The starting design was an 85-residue minibinder set against a FeoA-like domain-containing protein, annotated as a ferrous iron transporter, from the Terrabacteria group. Nothing was tested at the bench, so every structure and every effect on binding is a model's prediction.

Target sequence, possibly one domain of the protein: MTLDELPRSGRAMVTGLDASGAARRRLMDLGVLPGVEVTAEGTSPLGDPTAYRVRDTVIALRRVQARGIHVVLWGER

Starting binder: QRERERREAREQMRLTLAAMSEEDRAWLRRLLDRLARRAERERRRGLEPAIRSVRIYHDYDANGNPLPDAQGAGLTPEEVLEVLQ

Co-folded model of the target and the binder:
């Protein structure tokens, strides 16, 4: 599944990134790496963007970016 | 040098926030208020706040690239609220 499909307060582990080049590097610099836990903190009432927690950082991402981040629900693996 | 880095981080955040719609800024303010209140409760218990940094990775420059300075903009929820004002 992709990160944008994670329900509010859902927990997931990152399995892969579709992004390449600078966009990929920026996501990784923020801590979005395979094996890292991500939780959904809340979505704008307009449906985009969504706030995600990665370790001690809250990151606002739009759906176009979040759908490029592959995850599995925490406890599925 | 440290003061200059902090001023640059706040300036970059101001530019990022200015590029957001009014609706997205309002949502962000509500999120940051929640995080700042949580951090205050944690500090009153003698704990380190769980959330230490807020990053915004949602706006593009004229070429469609994300805004570049996510690495230098490790501001706390309270600091971002100050910039929003």
């Amino acid at each position: 599944m992709t990160l944008d499909e994670l329900p509010r307060s859902g927990r997931a582990m990152v399995t892969g990134l579709d992004a390449s080049g600078a966009a990929r590097r920026r996501l990784m610099d923020l801590g979005v790496l395979p094996g890292v836990e991500v939780t959904a903190e809340g979505t704008s009432p307009l449906g985009d963007p969504t706030a995600y927690r990665v370790r001690d950082t809250v990151i606002a991402l739009r759906r176009v970016q979040a759908r490029g981040i592959h995850v599995v629900l925490w406890g599925e693996r | 040098q440290r003061e200059r880095e902090r001023r640059e981080a706040r300036e970059q955040m101001r530019l990022t926030l200015a590029a957001m719609s009014e609706e997205d800024r309002a949502w962000l303010r509500r999120l940051l208020d929640r995080l700042a209140r949580r951090a205050e409760r944690e500090r009153r218990r003698g704990l380190e706040p769980a959330i230490r940094s807020v990053r915004i990775y949602h706006d593009y420059d004229a070429n469609g690239n994300p805004l570049p300075d996510a690495q230098g903009a490790g501001l706390t929820p309270e600091e971002v609220l100050e910039v929003l004002q």

The binder laid a short strand along the edge of a target sheet, with its R52, S53, R55 and Y57 forming backbone hydrogen bonds to target D56, V58 and A60. Its second helix covered the neighbouring surface through W27, L31 and L35. Salt bridges joined binder D24 to target R62 and binder R34 to target E41. Each step mutated the running best, which at first was this design.

The first step paired Y57→F with P66→N and left predicted binding about where it was. Without its hydroxyl, the ring at binder position 57 kept its target neighbours and added L30, while N66 only grazed target Q65. Elsewhere, the bridge from binder D24 to target R62 disappeared. Neither mutation was kept.

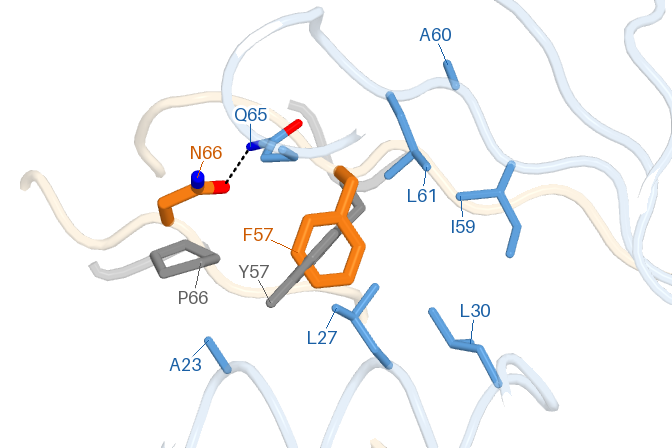
Y57→F and P66→N near target L27, L30, L61 and Q65, with old side chains in gray, new ones in orange and target residues in blue. Only one of the repeated predictions is pictured each time, with dashes for its possible hydrogen bonds; the text follows the consensus of the predictions, so the two can differ.

M20→Y came next and made no clear difference to the prediction. The methionine, in a binder loop, had no lasting contact with the target, whereas the tyrosine rested against target P49. Aromatic rings often sit well on proline, but this contact was not enough to displace the starting design.

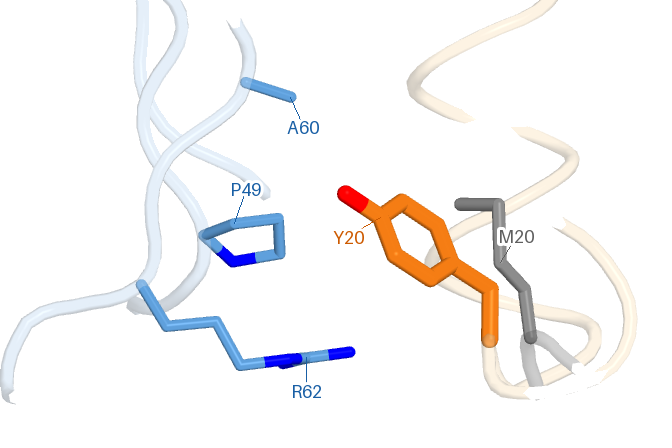
M20→Y beside target P49, A60 and R62.

With R52→Q and A70→G, predicted binding again held level. Glutamine kept the arginine's backbone hydrogen bond to target D56, a bond that needs no particular side chain. Glycine gave up a faint touch on target L30, and binder D24 lost its bridge to target R62. Both mutations were dropped.

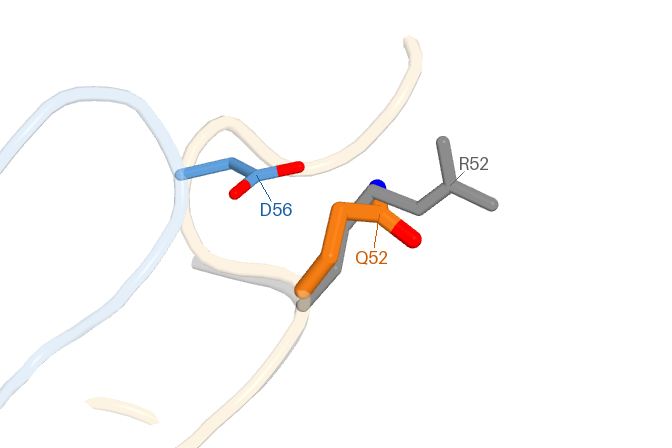
R52→Q next to target D56.

P68→N together with Q71→K produced neither a predicted gain nor a loss. These binder loop positions had no regular contact with the target before or after, so the new amide and charge apparently found no partner. The running best stayed the same.

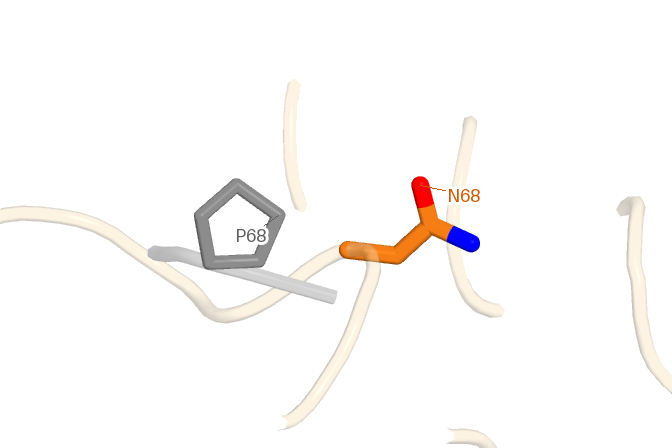
P68→N, with the old binder overlaid on the new pose and no target residue near enough to draw.

Combining M20→Y with H58→Q gave a large predicted gain. The direct contacts hardly explained it: Y20 only brushed target P49, A60 and R62, and Q58 touched target R62 as lightly as the histidine had. Next door, however, binder D59 formed a salt bridge with target R26. Since M20→Y alone had changed little, glutamine seemed to make the difference, by itself or with the tyrosine, perhaps by letting its loop settle differently. Both mutations entered the running best.

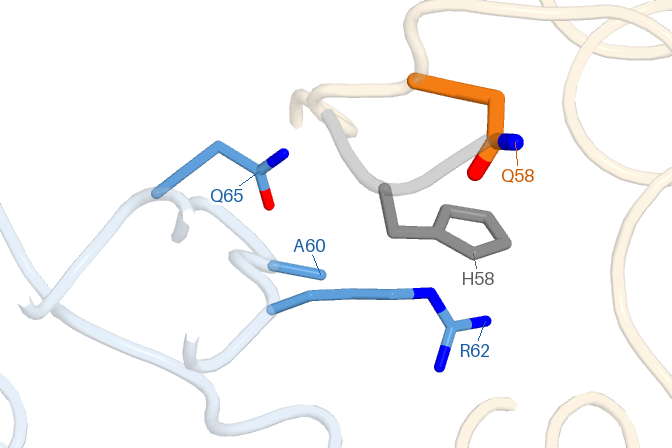
H58→Q near target A60, R62 and Q65.

A predicted loss followed when R55→F was paired with Q58→D. Locally, the phenylalanine kept the contacts with target L30 and T57, and the aspartate gained a salt bridge to target R62 and a hydrogen bond to target Q65. But binder D24 lost R62 and bonded to target S44, suggesting that the two acids competed for one arginine. The backbone of binder L67 also let go of target R26. The pair was discarded.

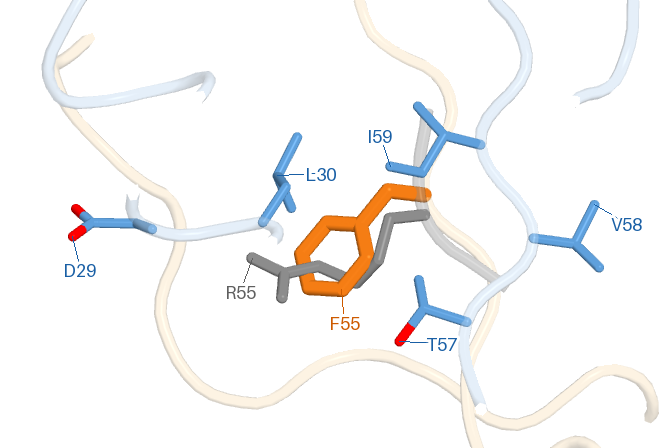
R55→F among target D29, L30, T57 and I59.

R30→E with R55→F also brought a predicted loss and was not kept. Glutamate removed the binder helix's light touch from that position on target P45. F55 preserved the strand pairing but lay against target L30 and I59 instead of L30 and T57. Once more, the bond from binder L67 to target R26 vanished. That shared feature cast suspicion on the phenylalanine, although it was never tried alone.

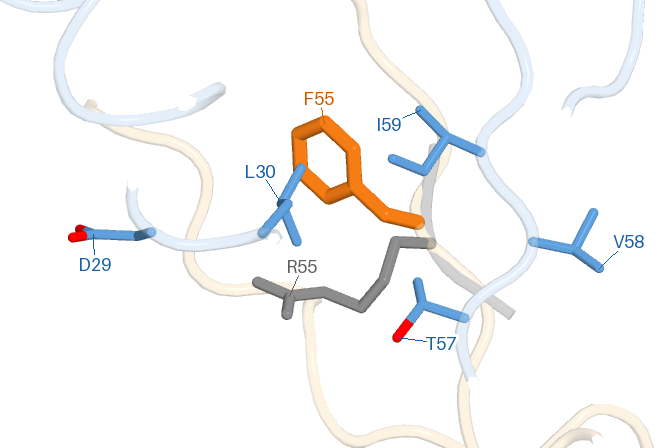
R55→F with target L30 and the strand residues T57, V58 and I59.

The next step, I51→V with Q58→H, caused a large predicted loss. The smaller valine still met target R53 and V58, and histidine still skimmed target R62. Yet two salt bridges went, from binder D59 to target R26 and from binder D24 to target R62. The D59 bridge had arrived with Q58 and now left with it, which pointed to position 58 without excluding a cost from valine. The running best retained I51 and Q58.

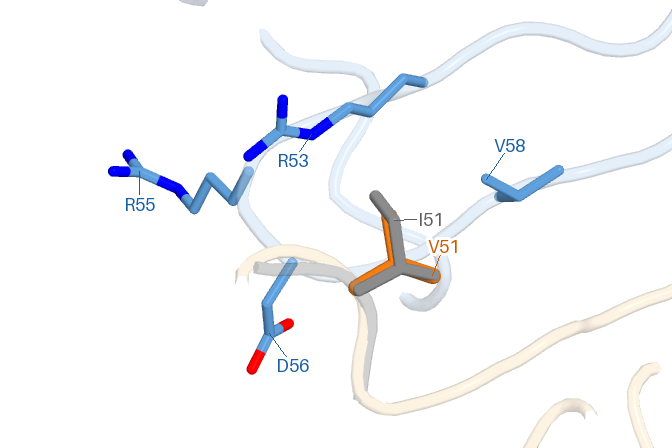
I51→V near target R53, D56 and V58.

On its own, W27→R delivered a predicted gain and was carried forward. The tryptophan, on the binder's second helix, had spread across target T43, S44, P45, P49, T50 and A51. Arginine instead made a hydrogen bond to the backbone of target D48. Binder L28 came to rest on target P49 and binder Y20 on target R62, while binder E23 left target L46. A flexible, positive hydrogen-bond donor may have suited this aspartate-bearing loop better than a bulky ring, and allowed its neighbours to move in.

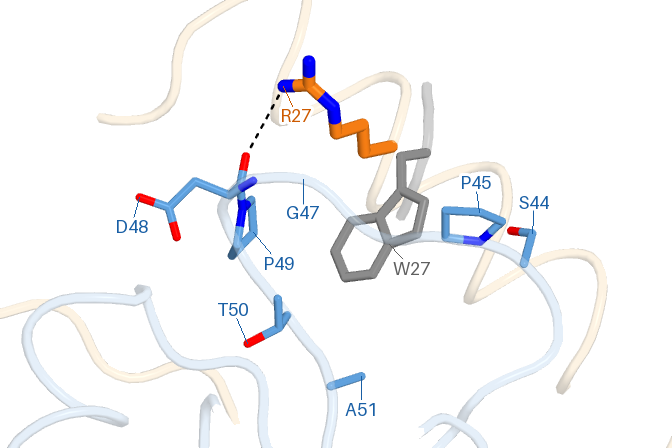
W27→R by target S44, P45, G47, D48 and P49.

D24→E and A50→R together added another predicted gain. The longer glutamate kept the bridge to target R62 and reached target D48 and P49. Hydrogen bonds also appeared from binder Q58 to target R62 and from binder R34 to the backbone of target E41. R50 replaced alanine's faint contacts with a positive charge near target R53, and E24 likewise sat near the matching charge of target D48. The improved fit presumably outweighed any repulsion, though neither mutation could be credited separately. Both joined the running best.

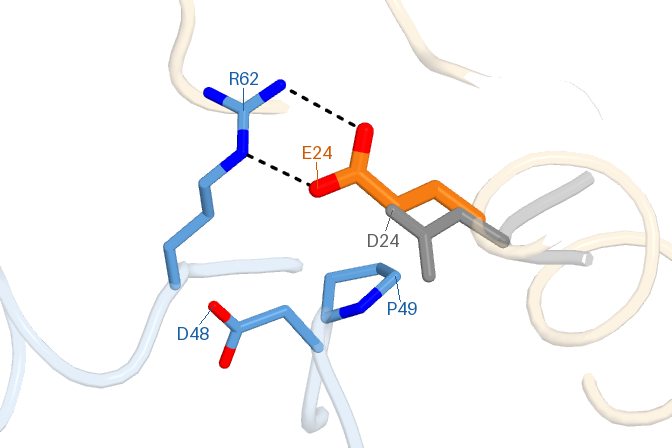
D24→E alongside target D48, P49 and R62.

For I51→L with S53→G, the result was a predicted loss. Leucine kept target R53 and V58 and added T57. Glycine preserved the backbone pairing but lacked the serine hydroxyl that had bonded to target T57. Glycine also tends to loosen a strand, so it was a plausible cause, although leucine's different branching could have contributed. Neither was adopted.

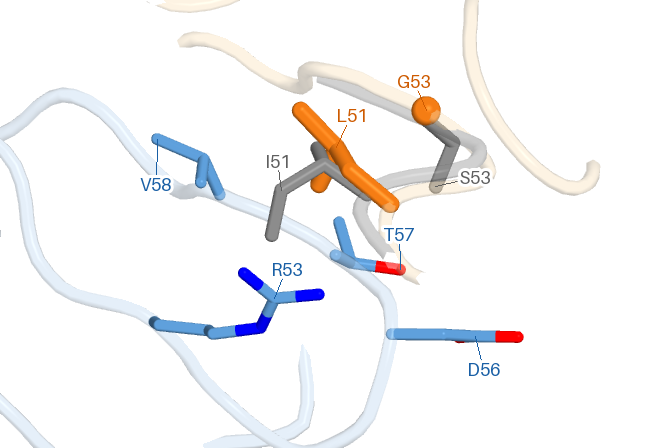
I51→L and S53→G against target R53, D56, T57 and V58.

A70→P left the prediction essentially unmoved. In this binder loop, alanine had only grazed target D29 and L30, while proline sat firmly against both and against target R26. The added contact brought no evident benefit, and alanine stayed.

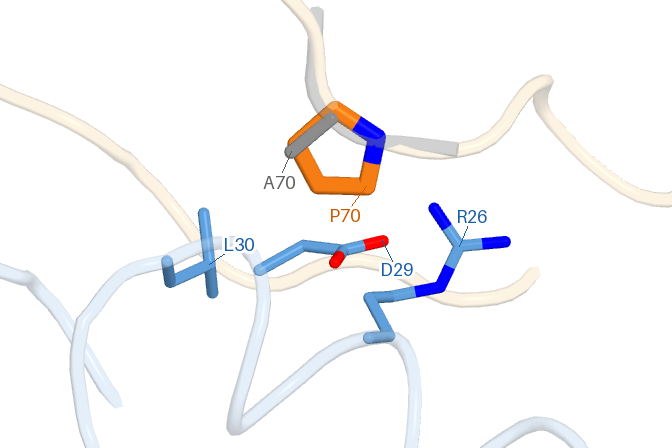
A70→P near target R26, D29 and L30.

Trying A70→P with Q71→G was similarly neutral for predicted binding. Proline made the same contacts on the target helix, and binder position 71 stayed clear of the target as either glutamine or glycine. Extra flexibility beside the proline seemed to offer nothing, so the pair was set aside.

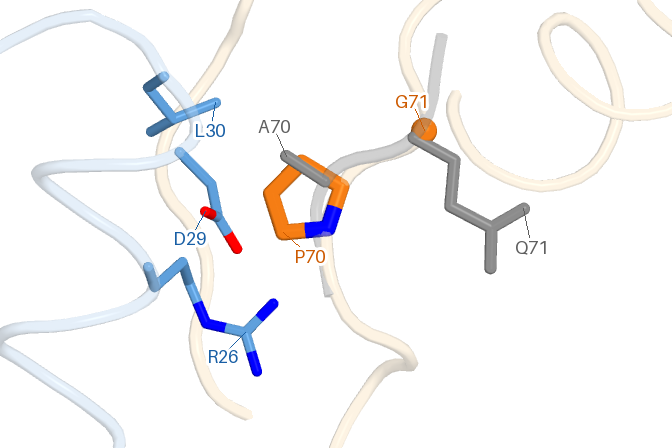
A70→P and Q71→G with target R26, D29 and L30.

Predicted binding held steady after E48→A and I51→V. Binder position 48 remained off the interface. Valine kept target V58 but lost target R53, against which binder R50 now lay. Neither mutation was retained, but the tolerance of valine here strengthened the inference that Q58→H had driven the earlier large loss, even though the surrounding sequence differed.

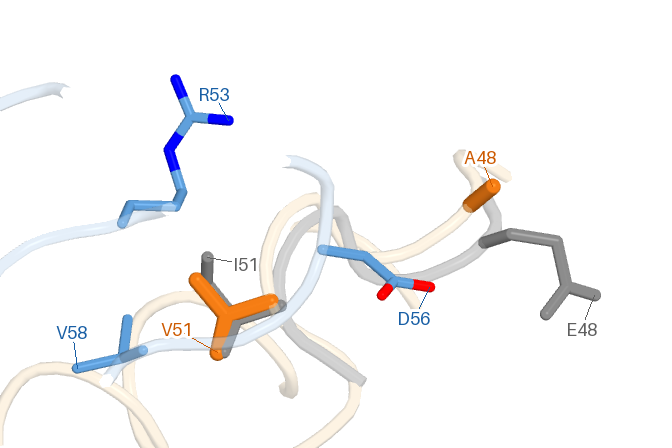
I51→V and E48→A, shown with target R53, D56 and V58.

T76→S had no appreciable predicted effect. It removed a methyl group from a binder loop position that made no sustained target contact in either form, and threonine was kept.

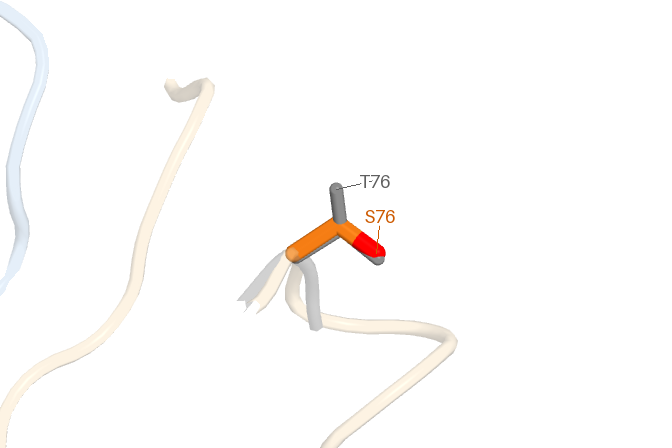
T76→S, with no target residue close enough to show.

R55→K yielded no clear predicted gain or loss, leaving arginine in place. Lysine reproduced its contacts with target L30 and T57 and its backbone bonds to target V58 and A60. Set beside the two phenylalanine variants, this suggested that a long, flexible, positive side chain suited this position on the binder strand.

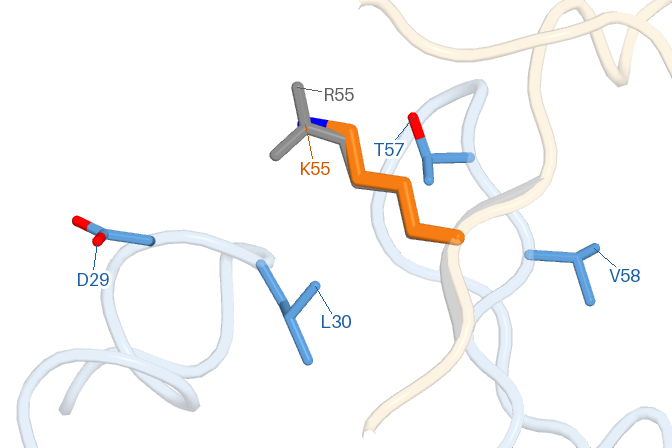
R55→K beside target D29, L30, T57 and V58.

The best design overall carried M20→Y, D24→E, W27→R, A50→R and H58→Q. Together they amounted to a large predicted gain over the start, with a confidently modelled interface.

Final binder: QRERERREAREQMRLTLAAYSEEERARLRRLLDRLARRAERERRRGLEPRIRSVRIYQDYDANGNPLPDAQGAGLTPEEVLEVLQ

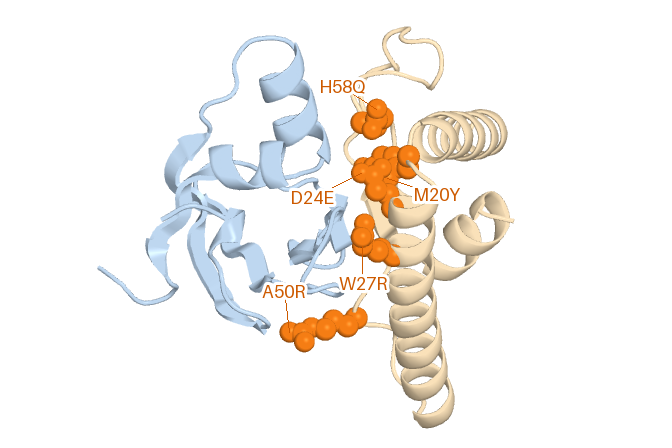
The whole final complex, with the target in pale blue, the binder in pale orange and side chains that differ from the start as orange spheres.

The predictions favoured a binder that paired its backbone with target D56, V58 and A60 through positions 52, 53, 55 and 57. Along that stretch, the favoured design had a serine at 53 to bond with target T57 and an aromatic ring at 57 against target L27, L30 and L61, while either arginine or lysine served at 55. Aliphatic binder residues supported the pairing, with L28 on target P49, L31 on target A51, and L35 and I51 on target V58.

Around this core, the predictions favoured well-placed polar groups. The clearest case was arginine rather than tryptophan at binder position 27, reaching the backbone of target D48. Binder Y20, E24 and Q58 gathered around target R62, while binder D59 and the backbone of the following loop held target R26. Binder R50 came with a predicted gain, but its own worth was not established.

The binder changes to avoid, each seen to lose only in combination, were a return to histidine or a switch to aspartate at 58, phenylalanine at 55, and glycine at 53 alongside leucine at 51. Changing loop side chains that lay clear of the target, or adding contact at binder position 70, did little for predicted binding.